# Side-chain replacements at a nanobody interface with a PFL_4709 family protein

The target is a *Pseudomonas* integrating conjugative element protein of the PFL_4709 family.

Target sequence: MNIHPLLRLCSPAVLFACLSPCLAETWVITDSAHPVDVSADTRLIHLDRLDQLEVALFENLPPDPAQALAAFGEIMSAEVSANISRAHQDIVDAWSLGISRIPAVVVDRQYVVYGDPNLERALDRIGRFRSAAR

Starting nanobody, numbered sequentially rather than by an antibody scheme: QVQLVESGGGLVQPGGSLRLSCAASGFISSIKVTGWYRQAPGKQRELVARFYSSGRTKYADSVKGRFTISGDNAKNTVYLQMNSLKPEDTAVYYCNAYDLSRGPGYRLSVYWGQGTQVTVSS

A model of the two together, with the target as the first chain:
């Protein structure tokens, strides 16, 4: 059965697809000094990104402080503001999980491996732990 | 508010060295950039060196290789080591800080120290 939004909202086929392992949520929480290669389906959080974005604002400002004050409003575009807001939310989200070390690999906001820069190995360790805990 | 206090200026012969210090106090958690500016008599104030909270630095071309800016985050202090001083380096040196505070939108504030005189003369 092909799923079509206008015909059925919650068909059995759609529900089974939504329950598949593709709904697993993977976050990597790290910084620029601890690079981790990630796949496209992984949320990469760089805890230093907010500071880096804020510092970069000054690379785009005139060196004279009075001119910098005058130019600041133009440089704080909606796009720049949105990027900064996302970076701030990343820090809040990491803090909310209680992340204490980096790099950290987190699955389903419940399972954490610290100190492994290899994403696939960290995921394998989490998978083995979850299987053993059953 | 932020307060900046410079020290270390003085009279020195050409080829000599000085180390300037800028100690920050007050609410400093949102300071992102600090630096040194100088103003010679009859001239506009110019950037000498910047220190970013990331650890990055920037220098005016006229001082590259002779001056070094560094920071000590534990002491909230920024230093300017000035070597191979020339008469052209004679100026009042000002410490500066950019405060980038969050609220509804960002607010950029600029703080200055009172300045310290550096005189390079035989």
């Amino acid at each position: 059965m092909n799923i079509h939004p206008l015909l059925r909202l919650c068909s059995p086929a759609v529900l089974f697809a939504c329950l598949s392992p593709c709904l697993a949520e993977t976050w990597v929480i790290t910084d620029s000094a601890h690079p981790v290669d990630v796949s496209a389906d992984t949320r990469l959080i760089h805890l230093d990104r907010l500071d880096q974005l804020e510092v970069a604002l000054f690379e785009n400002l005139p060196p004279d402080p009075a001119q910098a004050l005058a130019a600041f409003g133009e440089i704080m575009s909606a796009e720049v503001s949105a990027n900064i807001s996302r970076a701030h939310q990343d820090i809040v989200d990491a803090w909310s999980l209680g992340i204490s070390r980096i790099p950290a690999v987190v699955v389903d906001r419940q399972y954490v491996v610290y100190g492994d820069p290899n994403l696939e190995r960290a995921l394998d360790r989490i998978g083995r732990f979850r299987s053993a805990a059953r | 508010q932020v307060q900046l206090v410079e020290s270390g200026g003085g009279l020195v012969q050409p080829g000599g060295s000085l180390r300037l210090s800028c100690a920050a106090s007050g609410f400093i958690s949102s300071i992102k950039v600090t630096g040194w500016y100088r103003q010679a008599p009859g001239k506009q104030r110019e950037l000498v060196a910047r220190f970013y909270s990331s650890g990055r630095t920037k220098y005016a071309d006229s001082v590259k290789g002779r001056f070094t800016i560094s920071g000590d985050n534990a002491k909230n202090t920024v230093y300017l080591q000035m070597n191979s001083l020339k008469p052209e380096d004679t100026a009042v040196y000002y410490c500066n800080a950019y405060d980038l505070s969050r609220g509804p939108g960002y607010r950029l504030s600029v703080y200055w120290g009172q300045g310290t005189q550096v005189t390079v003369s035989s």

Every structure and every verdict on binding here comes from computation, not experiment.

## CDR2, CDR3 and the surface around target Phe58

The first mutant has glutamate in place of the binder's Tyr52, glutamine in place of Arg56 and arginine in place of Tyr98. Originally, Tyr52 rests on target Val55, Arg56 forms a salt bridge with target Glu59, and Tyr98 lies against target Phe58 and Pro65. Predicted binding drops, leaving the starting design as the incumbent. No reliable pose emerges, though placing charges against nonpolar side chains is a plausible cost.

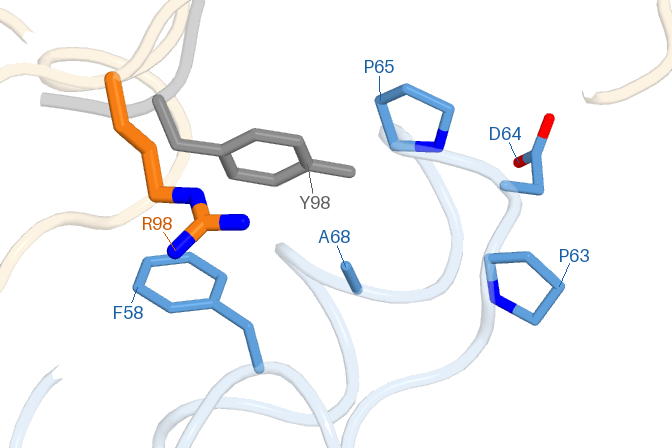
Arginine (orange) in place of Tyr98 (gray), overlaid on the earlier pose, with target Phe58, Pro63 and Pro65 (blue). The close-ups each come from a single predicted structure, whose polar contacts are dashed; the text goes by what most predictions agree on, which may be fewer bonds.

Glycine in place of Tyr52 removes the binder ring that covers target Val55. This mutant is predicted to bind less tightly than the incumbent. Its placement is uncertain, and either lost packing or a looser CDR2 could be responsible.

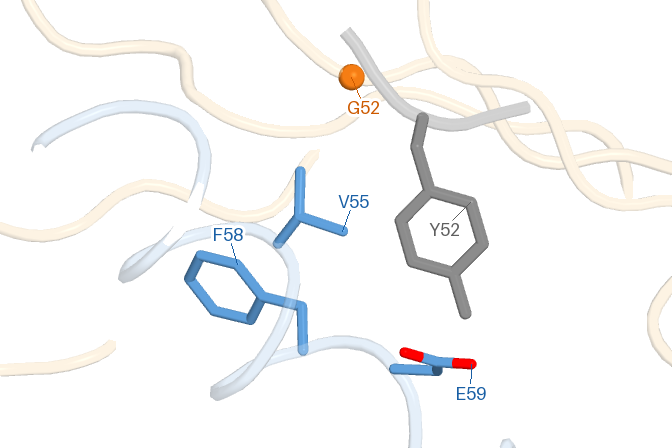
Glycine in place of Tyr52, with target Val55, Phe58 and Glu59.

The next mutant combines glycine in place of Ser53, threonine in place of Asn96 and valine in place of Tyr98. The serine grazes target Asp51 and Val55, the asparagine grazes target Pro65, and the tyrosine meets target Phe58 and Pro65. These replacements render the modelled binder less sticky, with no dependable pose. Tyr98 has the most contact to lose, but its share is not isolated.

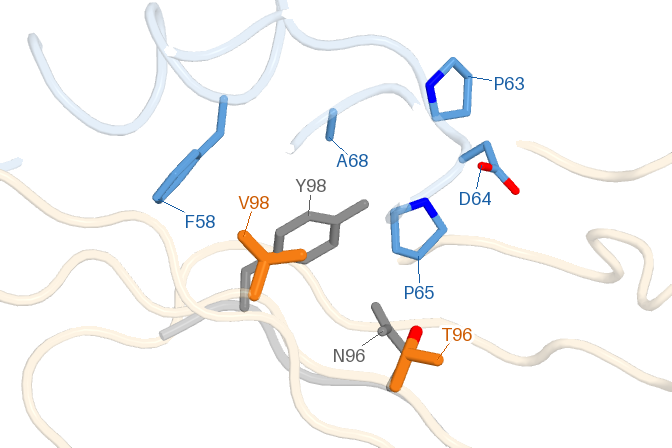
Valine in place of Tyr98 and threonine in place of Asn96, with target Phe58 and Pro65.

Isoleucine in place of Val33 and lysine in place of Arg50 accompany asparagine in place of Tyr106. Val33 touches target Phe58, whose backbone accepts a hydrogen bond from Arg50. Tyr106 hydrogen-bonds to target Glu54 and lies among target Phe72, Met76 and Ile84. Checked computationally, the set looks like a downgrade. The pose is unresolved, but a small polar amide probably covers that greasy patch poorly.

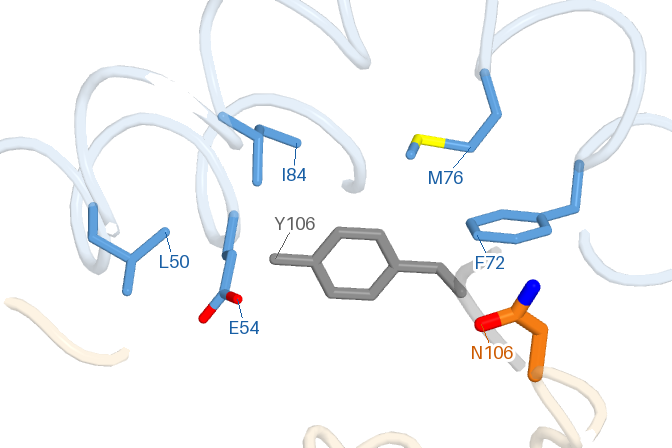
Asparagine in place of Tyr106, overlaid on the earlier pose, with target Glu54, Phe72, Met76 and Ile84.

Histidine in place of Tyr98 changes only the binder ring facing target Phe58 and Pro65. With this replacement, affinity is expected to decrease. No trustworthy pose results; the greater polarity of histidine may suit this nonpolar surface badly.

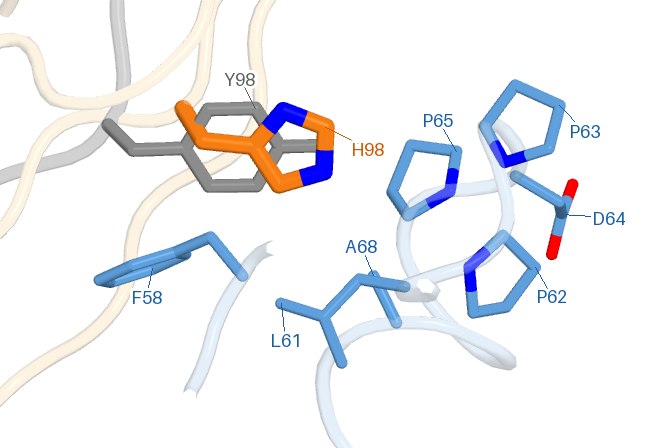
Histidine in place of Tyr98, with target Phe58, Leu61 and Pro65.

## The loops along the target helices

Tyrosine in place of Arg102 exchanges a CDR3 residue that leans on target Leu50 and His88 and forms a salt bridge with target Glu54. Predicted binding rises sharply, and this mutant becomes the incumbent. Tyr102 hydrogen-bonds to target Glu54 and settles against target Ile84 and His88. Elsewhere, target Asp51 trades its salt bridge with binder Lys32 for bonds to binder Ser54 and Arg56. Tyrosine probably suits this mixed site because its rigid ring covers nonpolar surface while its hydroxyl still serves the carboxylate.

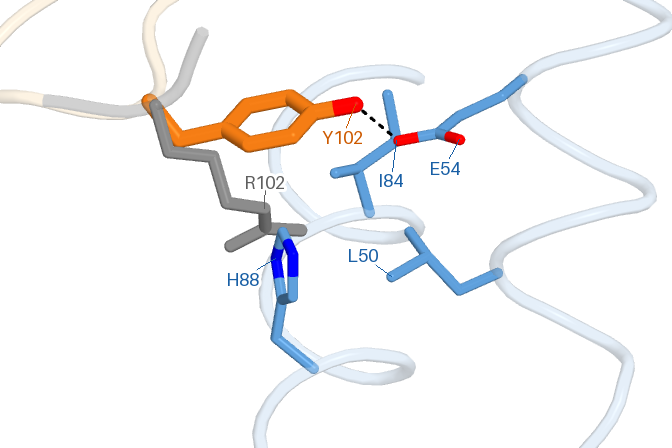
Tyrosine in place of Arg102, with target Leu50, Glu54, Ile84 and His88.

On this background come isoleucine in place of Val33, arginine in place of Tyr52 and threonine in place of Val110. The outgoing residues touch target Phe58, Val55 and Pro65, respectively. The mutant is computed to bind less tightly than the incumbent. Arg52 pairs with target Glu59 and Thr110 meets target Leu69, but Ile33 has no steady contact, and binder Arg50 loses its bond to the target Phe58 backbone. The new salt bridge apparently fails to repay the losses around that residue.

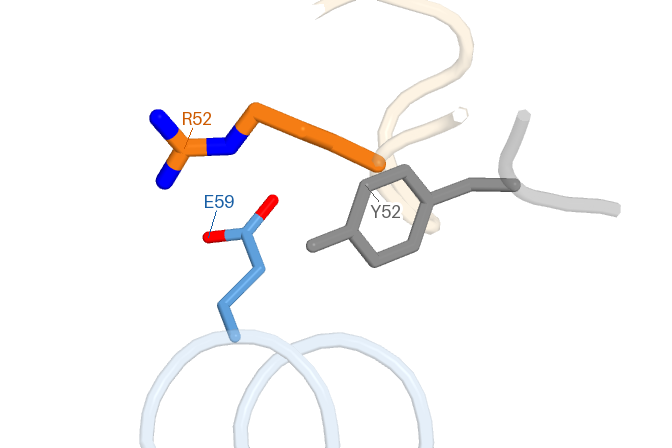
Arginine in place of Tyr52, with target Glu59 and the old binder overlaid on the new pose.

Within CDR3, isoleucine in place of Leu100 joins glutamine in place of Arg107 and phenylalanine in place of Leu108. Both leucines contact target Phe58 and Phe72, Leu108 also reaches target Leu69, and Arg107 has no stable partner. Together the replacements make the binder less sticky in the prediction. Phe108 adds target Ala68, whereas Ile100 loses target Phe72. Shape may therefore matter more here than added hydrophobic bulk.

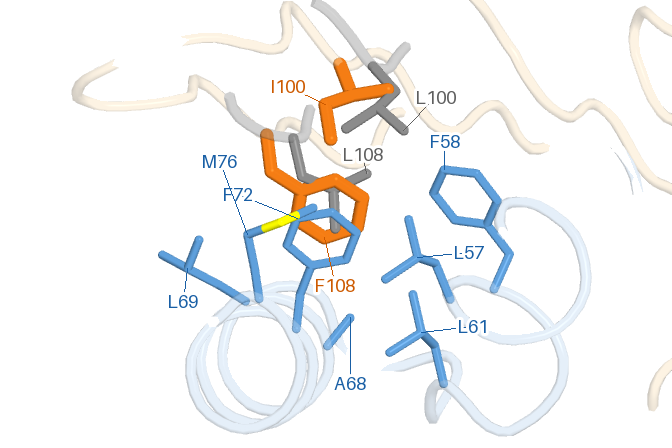
Phenylalanine in place of Leu108 and isoleucine in place of Leu100, with target Phe58, Ala68, Leu69 and Phe72.

Another mutant carries glutamate in place of Tyr52, valine in place of Tyr98 and tyrosine in place of Leu108. Tyr52 covers target Val55, Tyr98 now meets target Phe58 and Leu61, and Leu108 spans target Phe58, Leu69 and Phe72. By computation, this looks like a severe downgrade. No credible pose remains, perhaps because three nonpolar contacts are disturbed at once.

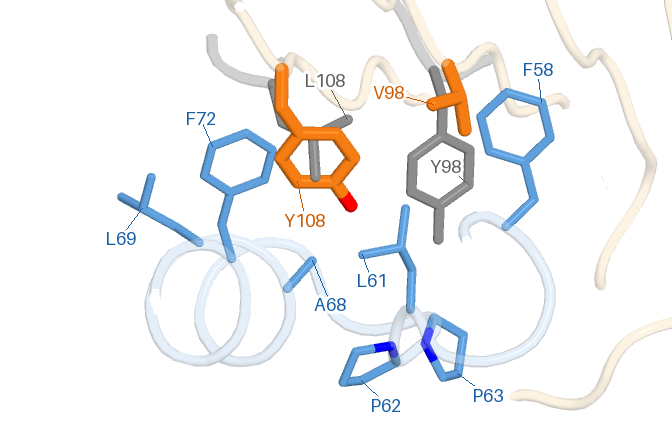
Tyrosine in place of Leu108 and valine in place of Tyr98, with target Phe58, Leu61, Leu69 and Phe72.

Next come arginine in place of the binder's Lys32, aspartate in place of its Lys58 and isoleucine in place of Tyr106. Lys32 touches target Phe58, Lys58 forms a salt bridge with target Glu59, and Tyr106 rests on target Phe72 and Met76. With these replacements, affinity is expected to increase, and all three pass into the incumbent.

Arg32 keeps target Phe58 and forms a salt bridge with target Glu54, Ile106 meets target Ser81 and Ile84, and Asp58 has no lasting contact. Binder Leu100 and Tyr102 also gain packing on target Glu54 and Leu50, respectively. A closer fit along the helices may outweigh the salt bridges lost from binder Lys58 and Arg56, although no single replacement can take the credit.

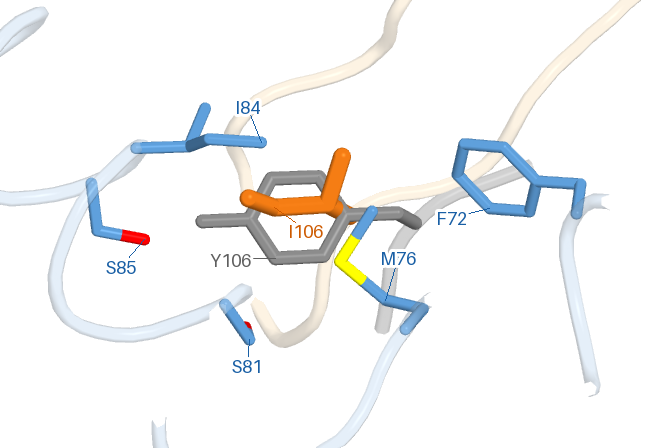
Isoleucine in place of Tyr106, with target Phe72, Met76, Ser81 and Ile84.

## The neighbours of target Phe58 and the outer face of CDR3

Leucine in place of Arg32 is combined with glutamine in place of Arg50 and histidine in place of Leu100. Arg32 and Leu100 both contact target Glu54 and Phe58, the leucine also reaches target Phe72, and Arg50 only brushes target Phe58 and Glu59. Predicted binding drops steeply, and the binder cannot be placed with confidence. Removing the charge that pairs with target Glu54 and adding polarity beside the aromatic rings could both contribute.

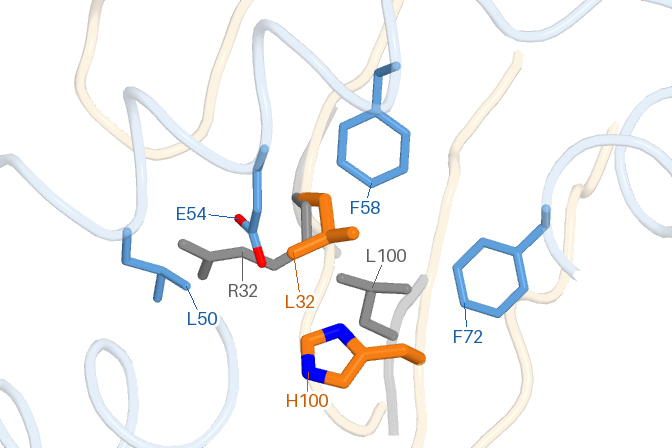
Leucine in place of Arg32 and histidine in place of Leu100, overlaid on the earlier pose, with target Glu54, Phe58 and Phe72.

Isoleucine in place of Tyr98 substitutes an aliphatic group for the ring touching target Phe58 and Leu61. This mutant is predicted to bind about as tightly as the incumbent, which keeps its tyrosine. Ile98 retains target Phe58, while the binder gains contacts with target Pro63 and Pro65 and loses others with target Asp51 and Val55. In this background at least, a sufficiently large nonpolar side chain seems able to stand in for the ring.

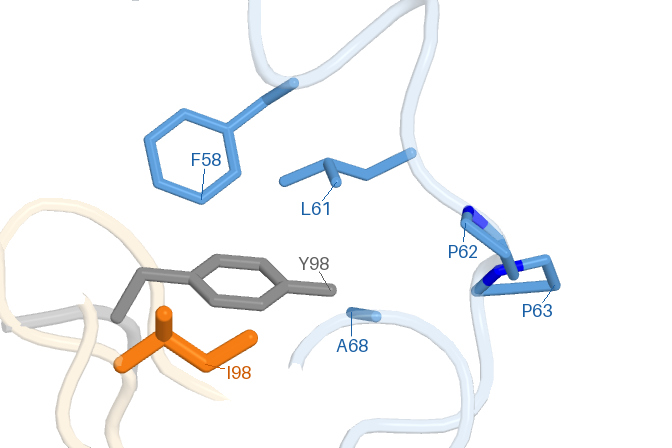
Isoleucine in place of Tyr98, with target Phe58, Leu61 and Pro63.

The following mutant has aspartate in place of Ser101, proline in place of Gly105 and isoleucine in place of Arg107. Of these CDR3 residues, only the arginine approaches the target, skimming its Phe72. The set renders the modelled binder stickier and is carried forward. None of the new residues holds a steady target contact, so contacts do not explain the gain. Stiffening of the loop by proline is one untested possibility.

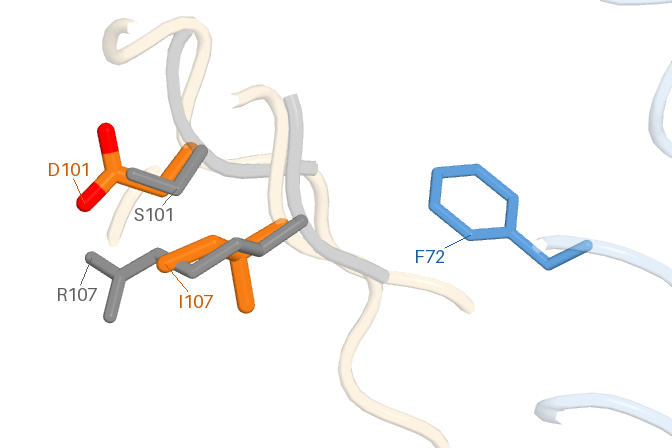
Isoleucine in place of Arg107 and aspartate in place of Ser101, with target Phe72.

## Target Glu54 and the adjoining nonpolar surface

Glutamate in place of Arg32 comes with leucine in place of Val33 and glycine in place of Tyr102. Arg32 and Val33 lie against target Phe58, Arg32 and Tyr102 bond to target Glu54, and the tyrosine covers target Leu50, Ile84 and His88. In the calculation, this looks like a major downgrade, without a settled pose. Charge repulsion at target Glu54 and removal of the ring are both likely causes.

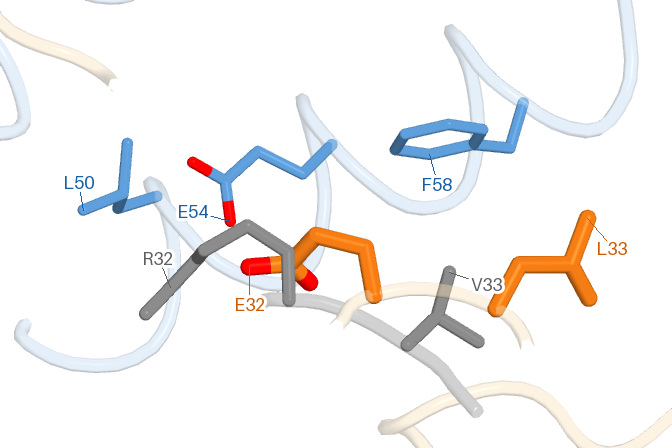
Glutamate in place of Arg32 and leucine in place of Val33, with target Leu50, Glu54 and Phe58.

Serine in place of Tyr102 alters only the residue that bonds to target Glu54 and covers target Leu50, Ile84 and His88. With this replacement, affinity is expected to decrease greatly. Ser102 scarcely reaches target Ser85 and His88, and binder Arg32 slips off target Phe58. A hydroxyl alone appears insufficient without the ring that provides both packing and reach.

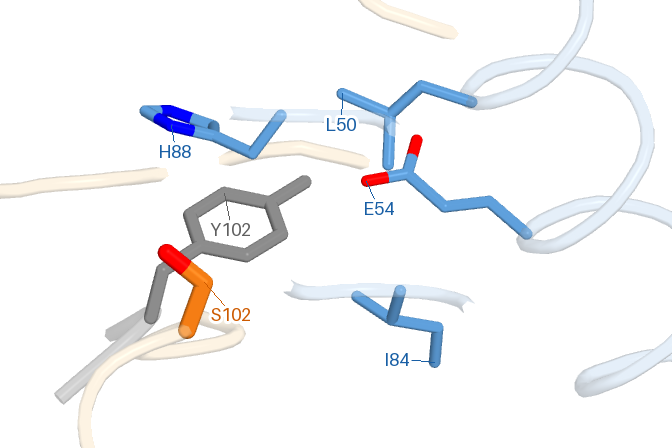
Serine in place of Tyr102, with target Leu50, Glu54, Ile84 and His88.

Histidine in place of Arg50 is tested with tryptophan in place of Tyr52 and aspartate in place of Leu108. Arg50 bonds to the target Phe58 backbone, Tyr52 sits on target Val55 and Phe58, and Leu108 meets target Leu69 and Phe72. Predicted binding falls heavily, and no convincing pose is found. A carboxylate facing nonpolar residues is a probable liability, though the CDR2 replacements may share the blame.

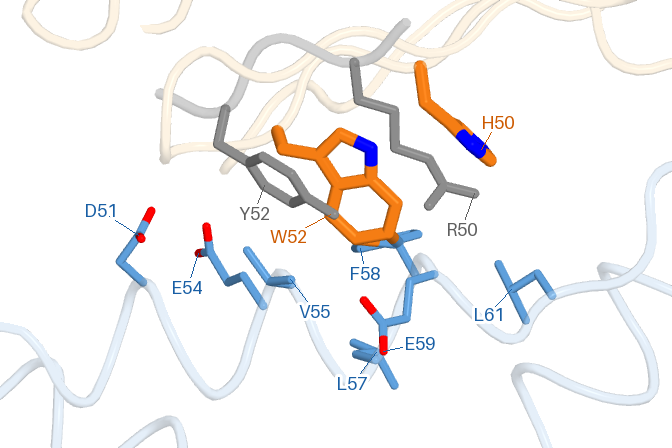
Tryptophan in place of Tyr52 and histidine in place of Arg50, with target Val55, Phe58 and Glu59.

Arginine in place of Ile106 changes the side chain lying among target Phe72, Met76, Ser81 and Ile84. The mutant is computed to bind far less tightly than the incumbent. Arg106 keeps target Met76 and hydrogen-bonds to target Ser81 and Ser85, but gives up target Phe72 and Ile84. Binder Leu100 and Tyr102 also lose some packing. The added hydrogen bonds probably cannot pay for lost hydrophobic contact and a partly buried charge.

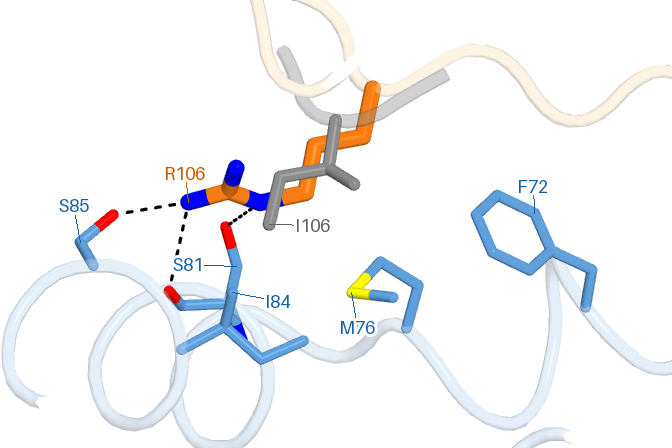
Arginine in place of Ile106, with target Phe72, Met76, Ser81, Ile84 and Ser85.

Histidine in place of Leu100 is joined by methionine in place of both Tyr102 and Ile106. Leu100 contacts target Glu54, Phe58 and Phe72; Tyr102 engages target Leu50, Glu54, Ile84 and His88; and Ile106 spans target Phe72, Met76, Ser81 and Ile84. The combination leaves the modelled binder much less sticky. His100 hydrogen-bonds to target Glu54, but neither it nor Met106 holds target Phe72. Met102 packs only against target His88, while its backbone bonds to target Ser85. Again, new polar bonds seem a poor exchange for fitted nonpolar contacts.

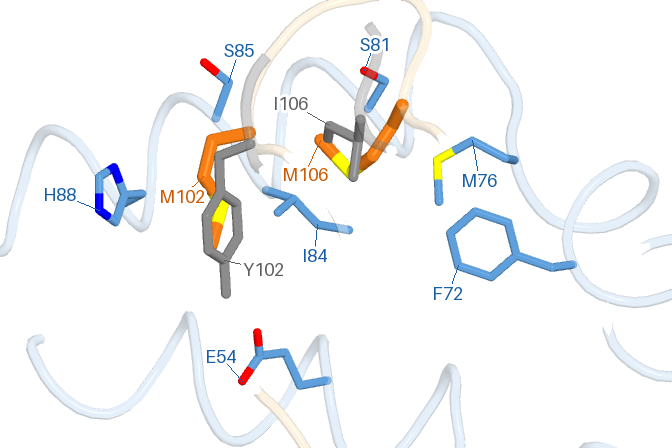
Methionine in place of both Ile106 and Tyr102, with target Phe72, Met76, Ile84, Ser85 and His88.

## The interface as a whole

The best design is the incumbent carrying Arg32, Asp58, Asp101, Tyr102, Pro105, Ile106 and Ile107. It is predicted to bind far better than the starting nanobody, and its interface is modelled with confidence.

Final sequence: QVQLVESGGGLVQPGGSLRLSCAASGFISSIRVTGWYRQAPGKQRELVARFYSSGRTDYADSVKGRFTISGDNAKNTVYLQMNSLKPEDTAVYYCNAYDLDYGPPIILSVYWGQGTQVTVSS

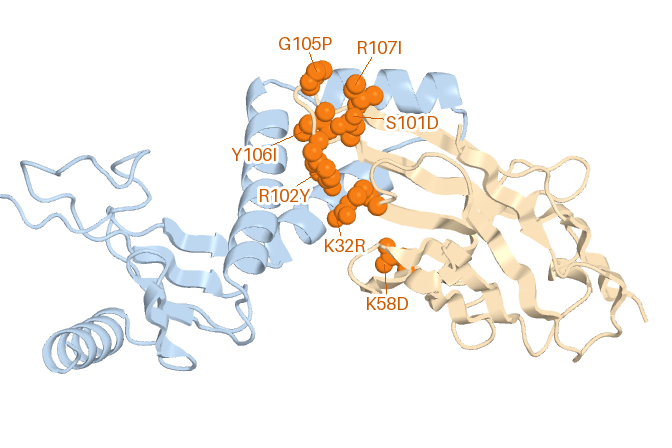
The final complex, with the target pale blue, the binder pale orange and side chains that differ from the start as orange spheres.

The predictions favor a binder that covers the target's nonpolar helical surface while giving target Glu54 polar partners. The clearest preference is tyrosine at binder position 102, which does both. Position 106 favors a hydrophobic side chain such as isoleucine against target Phe72, Met76 and Ile84. Around target Val55 and Phe58, the models favor tyrosine at binder position 52 and tyrosine or isoleucine at 98.

Support for the binder's Arg32 beside target Glu54, Val33 on target Phe58, and Leu100 and Leu108 on target Phe72 comes only from combined replacements. The same holds for Asp101, Pro105 and Ile107 away from the contact surface.

The predictions disfavor shrinking binder positions 52 or 102 to very small residues, histidine at 98 and arginine at 106. Less certainly, they disfavor an acid at 32 and polar groups at 100 or 108. On this target, an extra hydrogen bond or salt bridge is not expected to help when it costs well-fitted hydrophobic packing.